Mutating a minibinder against SON protein

The starting design is a 66-residue, three-helix minibinder that sits against SON protein, with every helix and one connecting loop touching the target. Nothing here has been assayed: the structures and all effects on binding are a model's predictions.

Target: MRREKEYLKECLEKAGIKNEVITTWKRLQLKTDSHVGAVLREGQTITRDGSKRNYEDQNGVRCVRTKVYAVDTRFKVVIGEYSEEACEAIFLAFLEVLGQGIRLDGNYVDIELGEVEWVDKEDSILKANIACQIPVTFHGGIYRDDKKKTASVGGIRPA

Starting design: QDEEEEEEEEDEELFKEVYAALYALAASGPSLQALFDEIRRRRPGWSGLAAYLFAQRFLRFLRRRQ

Backbone model:
């Protein structure tokens, strides 16, 4: 979760967020500046997987990586600005910088965007604030690596 | 040593406190505005943005329980 959070912080910084990117509700509650970038944890979903892939390590040893669990890690990215034009500019820059995925510990972690919500200026409870909210999900996993050190196939016996 | 991790723990306690306080409104079918106003009343030091996002989160929580 820390690596995913840092990636999103970097994307917001590259997109034009000048203030320190906020990562906790404790700090968000203190933020009164209309120019804001935040990465808020929304939770994780963990499901059992079990898929495997074969690979060779640097020494040519045959290995198996098992995805023991699929782990979906959810964040809410918040961009706030003084005007719709300024907010949209950062939003579009964020989308341009954001990759389709990242590599974590040798595994590709896919990034999925959800439905973007904009504060409706006409009915906005915030009134003078313009903000957009971008749900971001990282599709990662918890893995186990096992080595095959010999030509014996006894290590790969059915049941 | 990691202030962010400590702050994340404080967030969990904050959620418990505010959710418990707002739960009394759940039976009335509160609007986003009503939740926002109640959060701002109970937590006058909160920014408008924080109160708004929290109210939205709580409202989504309530709708999933139906």
């Amino acid at each position: 979760m820390r690596r995913e959070k840092e990636y999103l912080k970097e994307c917001l910084e590259k997109a034009g967020i000048k203030n320190e990117v906020i990562t906790t509700w404790k700090r968000l509650q203190l933020k009164t500046d209309s120019h804001v970038g935040a990465v808020l944890r929304e939770g994780q979903t963990i499901t059992r997987d079990g898929s495997k892939r074969n690979y060779e390590d640097q020494n040519g040893v045959r290995c198996v990586r098992t995805k023991v669990y699929a782990v979906d890690t959810r964040f809410k990215v918040v961009i706030g600005e003084y005007s719709e034009e300024a907010c949209e500019a950062i939003f579009l820059a964020f989308l341009e910088v954001l990759g389709q995925g990242i590599r974590l510990d040798g595994n590709y972690v896919d990034i999925e965007l959800g439905e973007v919500e904009w504060v409706d200026k006409e009915d906005s409870i915030l009134k003078a604030n313009i903000a957009c909210q971008i749900p971001v999900t990282f599709h990662g996993g918890i893995y186990r690596d096992d080595k095959k050190k010999t030509a014996s196939v006894g290590g790969i016996r059915p049941a | 040593q990691d202030e962010e991790e400590e702050e994340e723990e404080e967030d969990e306690e904050l959620f418990k406190e505010v959710y418990a306080a707002l739960y009394a409104l759940a039976a009335s079918g509160p609007s986003l505005q009503a939740l926002f106003d109640e959060i701002r009343r109970r937590r006058p030091g909160w920014s408008g943005l924080a109160a708004y996002l929290f109210a939205q989160r709580f409202l989504r929580f309530l709708r999933r329980r139906q």

The binder's acidic first helix forms salt bridges with target K5, K26, R27 and R41, while its D11 hydrogen-bonds to the backbone of target W25 and K26. Binder F15, L53 and F54 gather around target W25. The second helix rests on target I125, and the loop after it runs past target Q29. Each mutant is made from, and compared with, the working design, meaning the best so far. Mutated positions are always the binder's.

The first mutant is A34E, at a second-helix alanine with no lasting target contact. It is predicted to associate with the target about as readily as the working design. The glutamate finds no steady partner either, which probably explains why the added charge matters little. A34 stays.

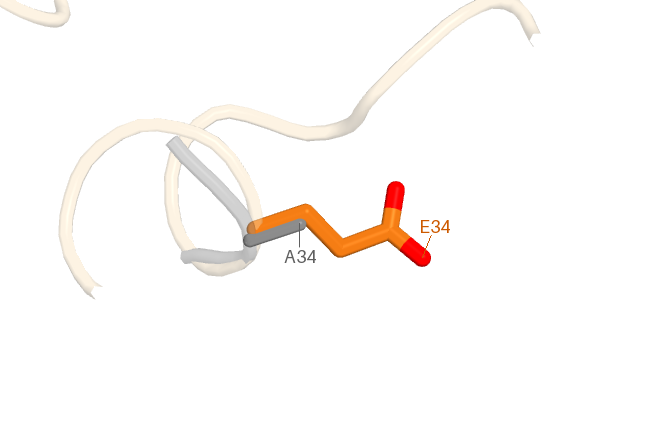
A34E, with the old side chain gray and the new one orange; target residues, blue in the close-ups, are too distant to appear here. In every panel, a dashed line is a polar contact in that particular model; only those that persist from model to model count as bonds in the text.

L53S replaces a third-helix leucine that lies against target W25, V78 and Q133. In this binder, the mutation is predicted to reduce binding. The mutant cannot be placed reliably on the target. A small polar serine presumably cannot cover the largely nonpolar patch that leucine fills, and L53 is retained.

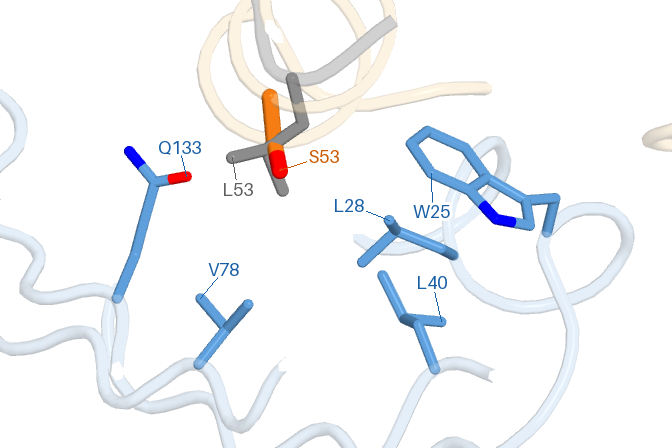
L53S, overlaid on the earlier pose, with target W25, L28, L40, V78 and Q133.

Next, F15I and Q33R come together. In the first helix F15 touches target W25, and in the second Q33 touches target I125. The takeaway for the pair: predicted binding deteriorates. No dependable bound arrangement emerges, so the contacts cannot say whether the lost ring or the added charge is responsible. The pair is dropped.

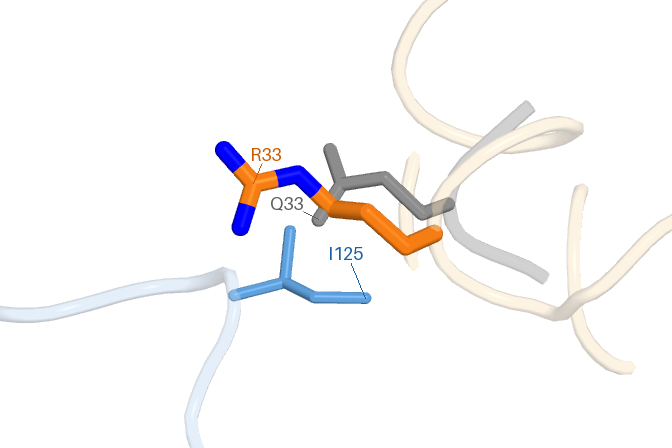
Q33R beside target I125.

L32P changes another second-helix residue resting on target I125. This mutant is expected to associate less readily than the working design. Its position on the target is uncertain. Proline lacks the backbone NH that a helix uses for hydrogen bonding, so it may distort this segment as well as remove leucine's nonpolar contact. L32 stays.

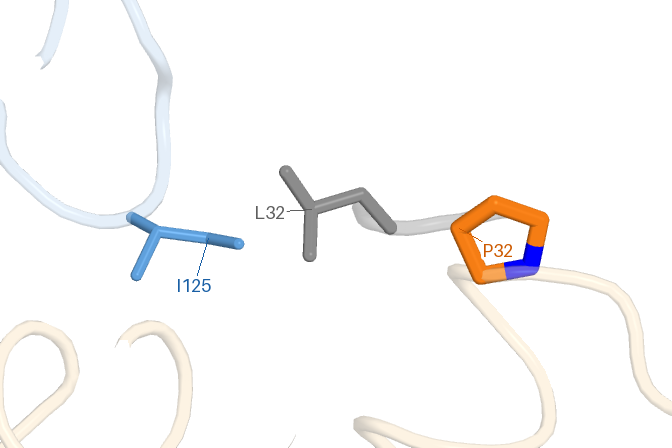
L32P beside target I125.

E10A removes a first-helix glutamate that lies along target K26 and forms a salt bridge with it. In this binder, E10A leaves computed binding essentially unaltered. Alanine only grazes the lysine, suggesting that the salt bridge is dispensable, or that alanine's strong preference for helices offsets its loss. The working design keeps E10.

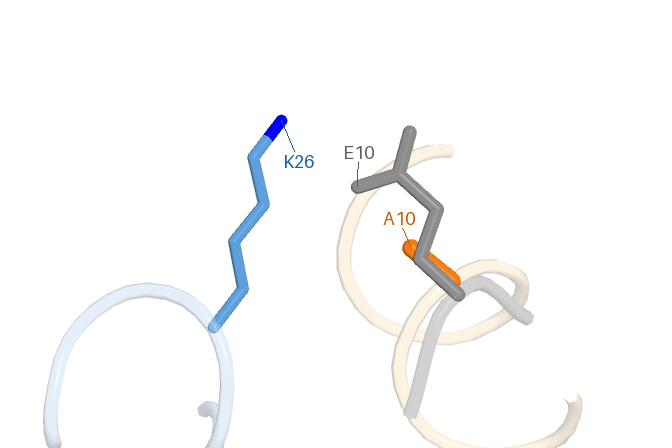
E10A next to target K26.

The next mutant combines E4A and E10L. E4 lies against target K5 in a salt bridge, hydrogen-bonds to target T23 and sits near the like charge of target E6, while E10 pairs with target K26. The takeaway here: modelled binding weakens. There is no trustworthy pose to inspect. Since E10A was tolerated, losing the E4 contacts is a plausible cause, but an effect of the new leucine cannot be excluded. Neither mutation is kept.

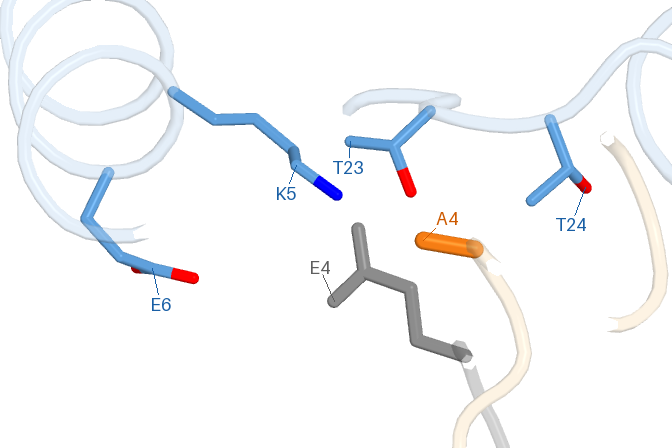
E4A, overlaid on the earlier pose, with target K5, E6, T23 and T24.

Y52F and F54M alter two aromatics in the third helix. Y52 lies on target V119, I125 and L126, and F54 on target W25. The double mutant is predicted to associate more readily than the working design. Both new side chains keep the same partners. In the first helix, L14 now meets target W25, E4 pairs with target R2 and leaves target E6, and E7 loses its hydrogen bond to target T24 and its packing against target K26. Removing a hydroxyl may suit the nonpolar patch, and flexible methionine may fit the tryptophan better, but the effects cannot be separated. Both mutations carry forward.

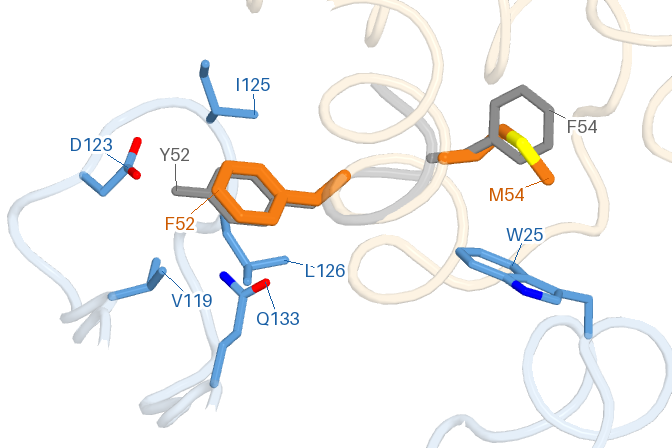
Y52F and F54M among target W25, V119, D123, I125, L126 and Q133.

W46M replaces the loop tryptophan that leans on target Q29. In this binder, W46M boosts predicted binding. Methionine keeps that contact, while E7 regains its hydrogen bond to target T24 and settles against target K26 and R27, and E4 lets go of target R2. A slimmer, more flexible side chain may let the loop and first helix seat together more comfortably. M46 joins the working design.

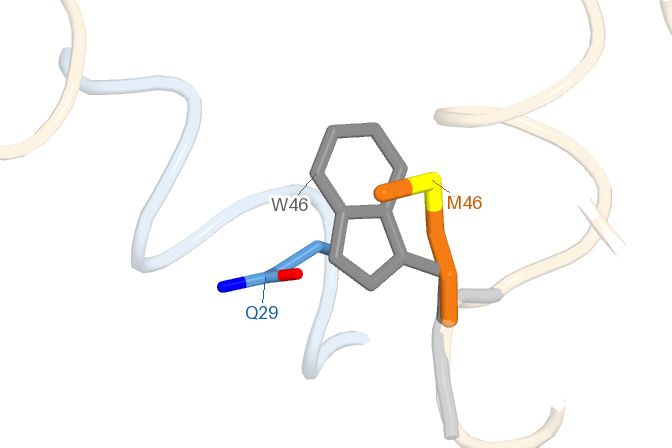
W46M beside target Q29.

G48K adds a side chain at a third-helix glycine that only brushes target L126. The takeaway for G48K: computed binding holds steady. Lysine makes just as little contact with that leucine, and elsewhere E3 loses its salt bridge to target R27. The lysine seems to offer the interface little, and this mutant is set aside.

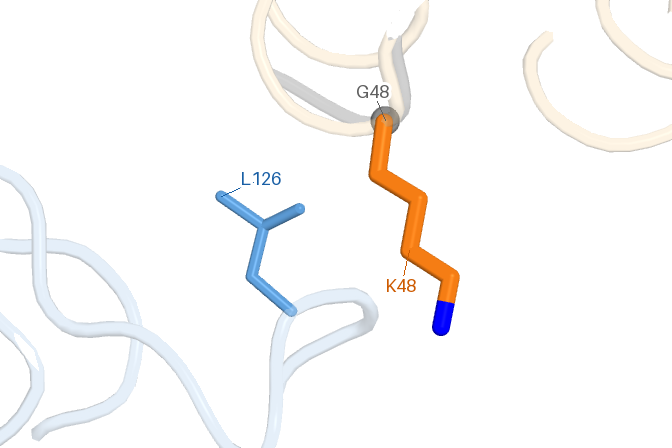
G48K near target L126.

F15I and G48K are now tried together, changing the phenylalanine on target W25 and the glycine skimming target L126. This mutant is expected to associate more readily than the working design. I15 stays against the tryptophan, and K48 remains marginal. R60 switches its salt bridge from target E117 to target E42, and L49 loses contact with target V78. Because G48K alone changed little, the gain likely comes from isoleucine's fit, alone or in combination with the lysine. That casts suspicion on Q33R in the earlier pairing, although the background differed. I15 and K48 are both kept.

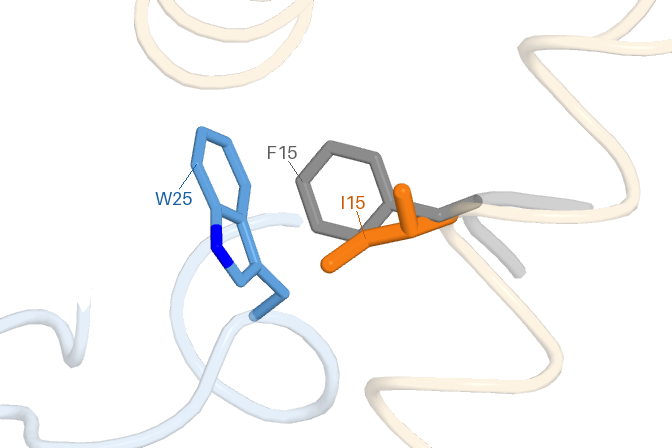
F15I beside target W25.

M46Y puts an aromatic ring back in the loop, where methionine touches target Q29. In this binder, M46Y reduces modelled binding. Tyrosine touches the same glutamine, so the contacts alone do not explain the drop. With methionine ahead of both tryptophan and tyrosine, the site appears to prefer a flexible chain to a rigid ring. M46 stays.

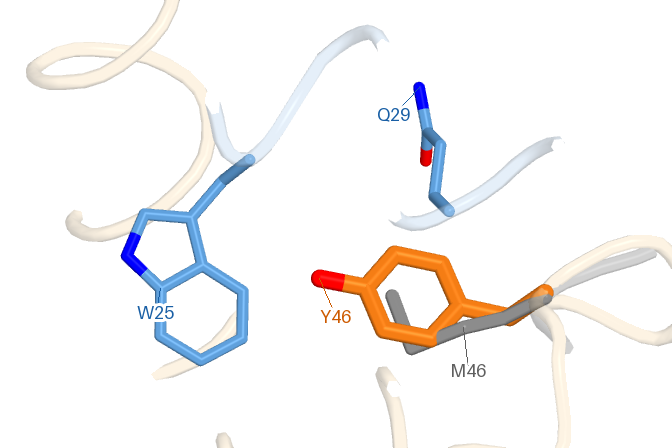
M46Y with target W25 and Q29.

E10D shortens the glutamate paired with target K26 by one carbon, keeping its charge. The takeaway for E10D: predicted binding deteriorates sharply. The mutant has no reliable placement. Alanine was tolerated here in an earlier background, so a lost salt bridge seems insufficient as an explanation. More likely, aspartate's poor helix-forming tendency unsettles the first helix. E10 is retained.

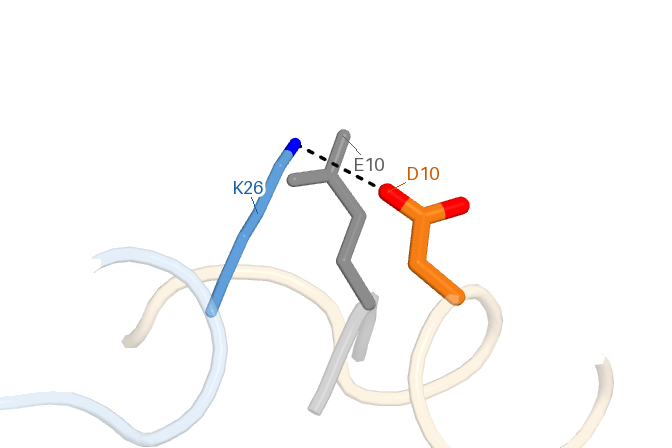
E10D next to target K26.

Q1L and E10S change the N-terminal glutamine, which hardly reaches target R2, and the same glutamate on target K26. The mutant is predicted to associate far less readily than the working design. Its bound geometry is unresolved. Serine, like aspartate, favors helices less than glutamate or alanine does, which fits a structural role for position 10, though Q1L may contribute. Both mutations are discarded.

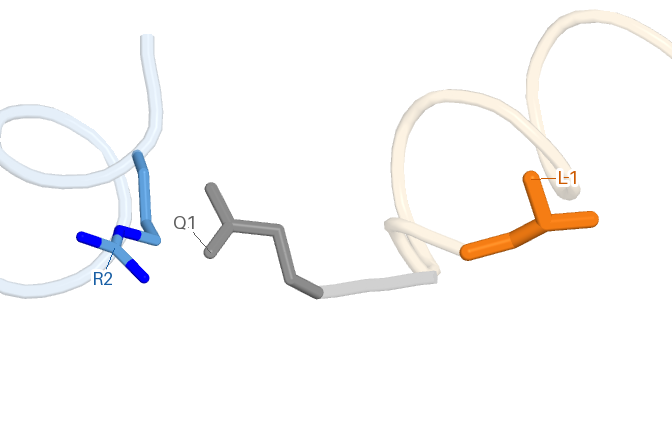
Q1L, overlaid on the earlier pose, with target R2.

S47A removes a hydroxyl from the loop. S47 hydrogen-bonds to the backbone of target L28 and K31, and it both rests on target Q29 and shares a backbone-to-backbone hydrogen bond with it. In this binder, S47A is computed to boost binding. Of those contacts, alanine keeps only the backbone bond to target Q29, and R60 also loses its salt bridge to target E42. These losses do not account for a gain. Perhaps the hydroxyl's bonds did not repay the cost of taking it out of water. A47 carries forward.

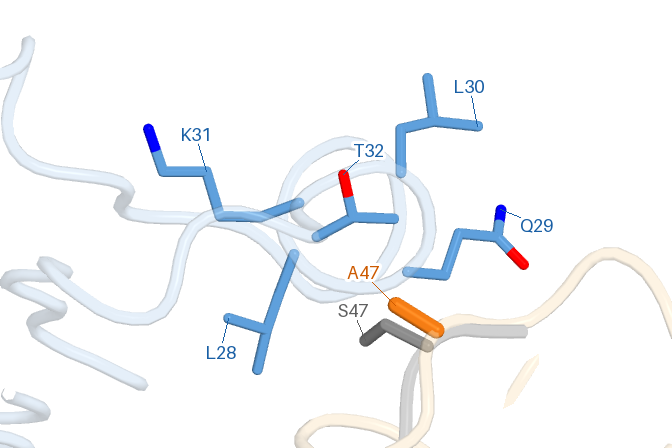
S47A alongside target L28, Q29, L30, K31 and T32.

R65Q neutralizes an arginine near the end of the third helix that has no persistent target contact. The takeaway for R65Q: predicted binding is about unchanged. Glutamine is likewise unengaged, so this position probably lies too far from the interface to matter much. R65 stays.

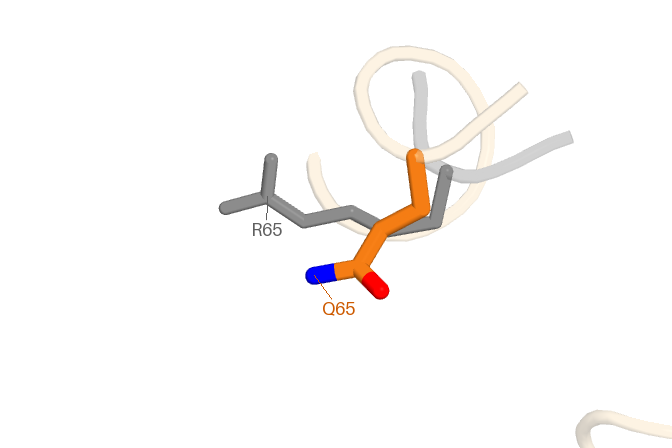
R65Q, with no target residue near enough to draw.

G45R places an arginine at a loop glycine that just skims target Q29. This mutant is expected to associate far less readily than the working design. The binder shifts, and the arginine only grazes target K31 and T32. D11 picks up target L30 and E12 pairs with target K26, but E4 loses its salt bridge to target K5 and E7 its hydrogen bond to target T24. Glycine may permit a loop shape that arginine cannot easily adopt. G45 is retained.

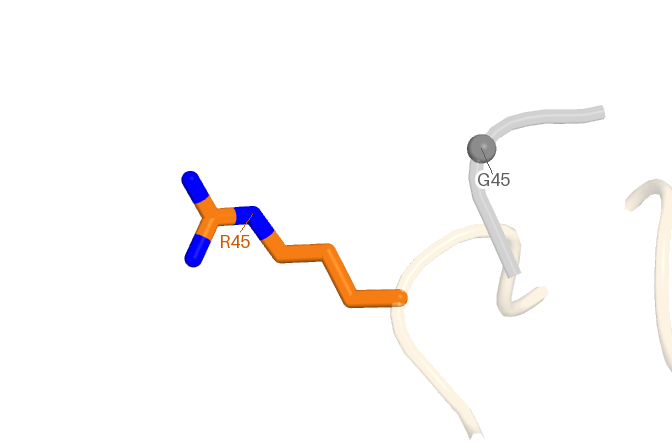
G45R, with the old binder overlaid on the new pose and no target residue near enough to draw.

Y23A and Q33R change a first-helix tyrosine with no steady target partner and the glutamine on target I125. In this binder, the pair greatly reduces predicted binding. A23 is also unengaged, R33 still touches the isoleucine, and E7 loses its packing against target K26, which hardly explains so large a drop. The tyrosine may support the binder's own fold, or arginine may be unsuitable at position 33. Both mutants containing Q33R fare worse, but neither isolates it. The pair is dropped.

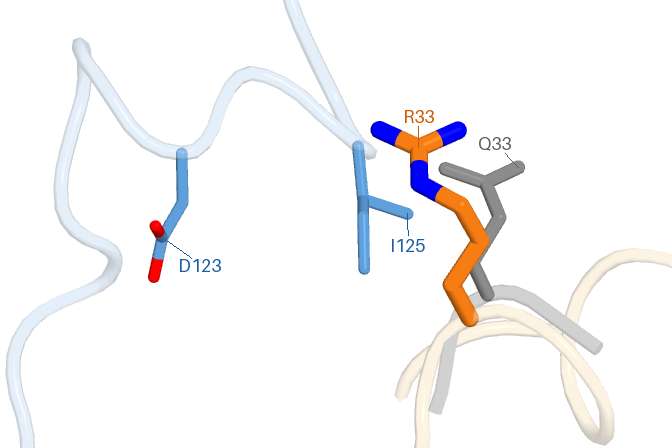
Q33R with target D123 and I125.

E7F replaces a first-helix glutamate that nestles among target T24, K26 and R27, hydrogen-bonding to the threonine and forming a salt bridge with the arginine. The takeaway for E7F: modelled binding deteriorates severely. No convincing pose is found. A bulky, uncharged ring can supply neither polar interaction and probably crowds the site. E7 stays.

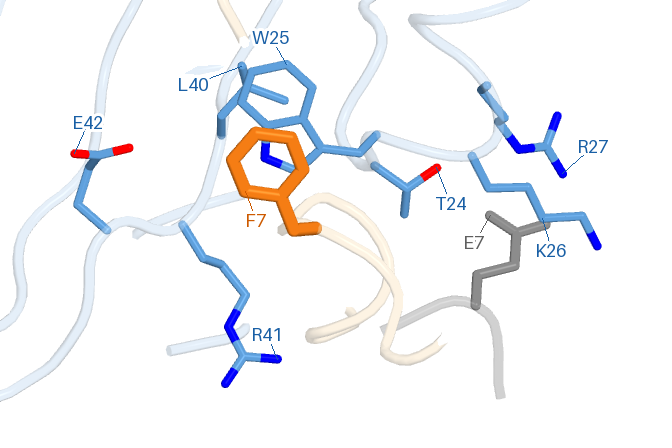
E7F, overlaid on the earlier pose, with target T24, W25, K26, R27, L40, R41 and E42.

E8L changes the neighboring glutamate, which forms salt bridges with target K5 and R41 and lies against the latter. The mutant is predicted to associate far less readily than the working design. Leucine still touches the arginine, but both bridges are gone, and E7 loses its hydrogen bond to target T24 and its packing against target K26. New contacts from A47 to target Q29 and T32 apparently do not compensate. The negative charge seems to be what this basic site needs, and E8 is kept.

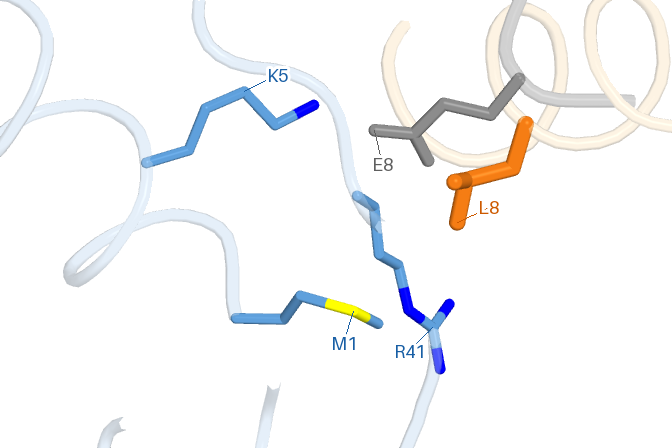
E8L with target M1, K5 and R41.

The best design overall carries F15I, W46M, S47A, G48K, Y52F and F54M. Its predicted binding is far better than that of the starting design, and its interface is modelled with confidence.

Final design: QDEEEEEEEEDEELIKEVYAALYALAASGPSLQALFDEIRRRRPGMAKLAAFLMAQRFLRFLRRRQ

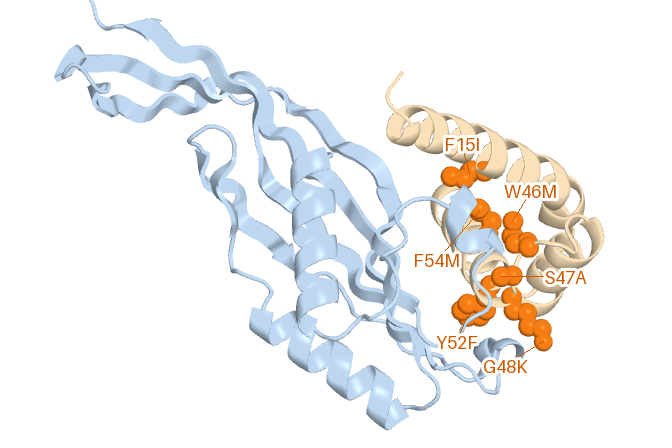
The whole final complex, with the target pale blue, the binder pale orange and the side chains that differ from the start as orange spheres.

Against this target, the predictions favor an acidic first helix facing the basic surface. Glutamates at binder positions 7 and 8 pair with target R27, K5 and R41, with E4 probably helping. D11 holds the backbone of target W25 and K26, though it was never varied. Position 10 appears to need a helix-friendly residue more than a charge.

They also favor nonpolar cover for two patches. Binder L14, I15, L53 and M54 surround target W25, while binder L32, F36 and F52, together with Q33, cover the area around target I125. In the loop beside target Q29, the preferred residues are glycine at 45, flexible methionine at 46 and small alanine at 47.

The changes to avoid, on these predictions, are hydrophobic replacements for E7 or E8, helix-weakening residues at 10 or 32, a small polar residue at 53, an aromatic ring at 46 and arginine at 45, with arginine at 33 also suspect. Changing the charge at positions 34 and 65, away from the interface, is predicted to do little.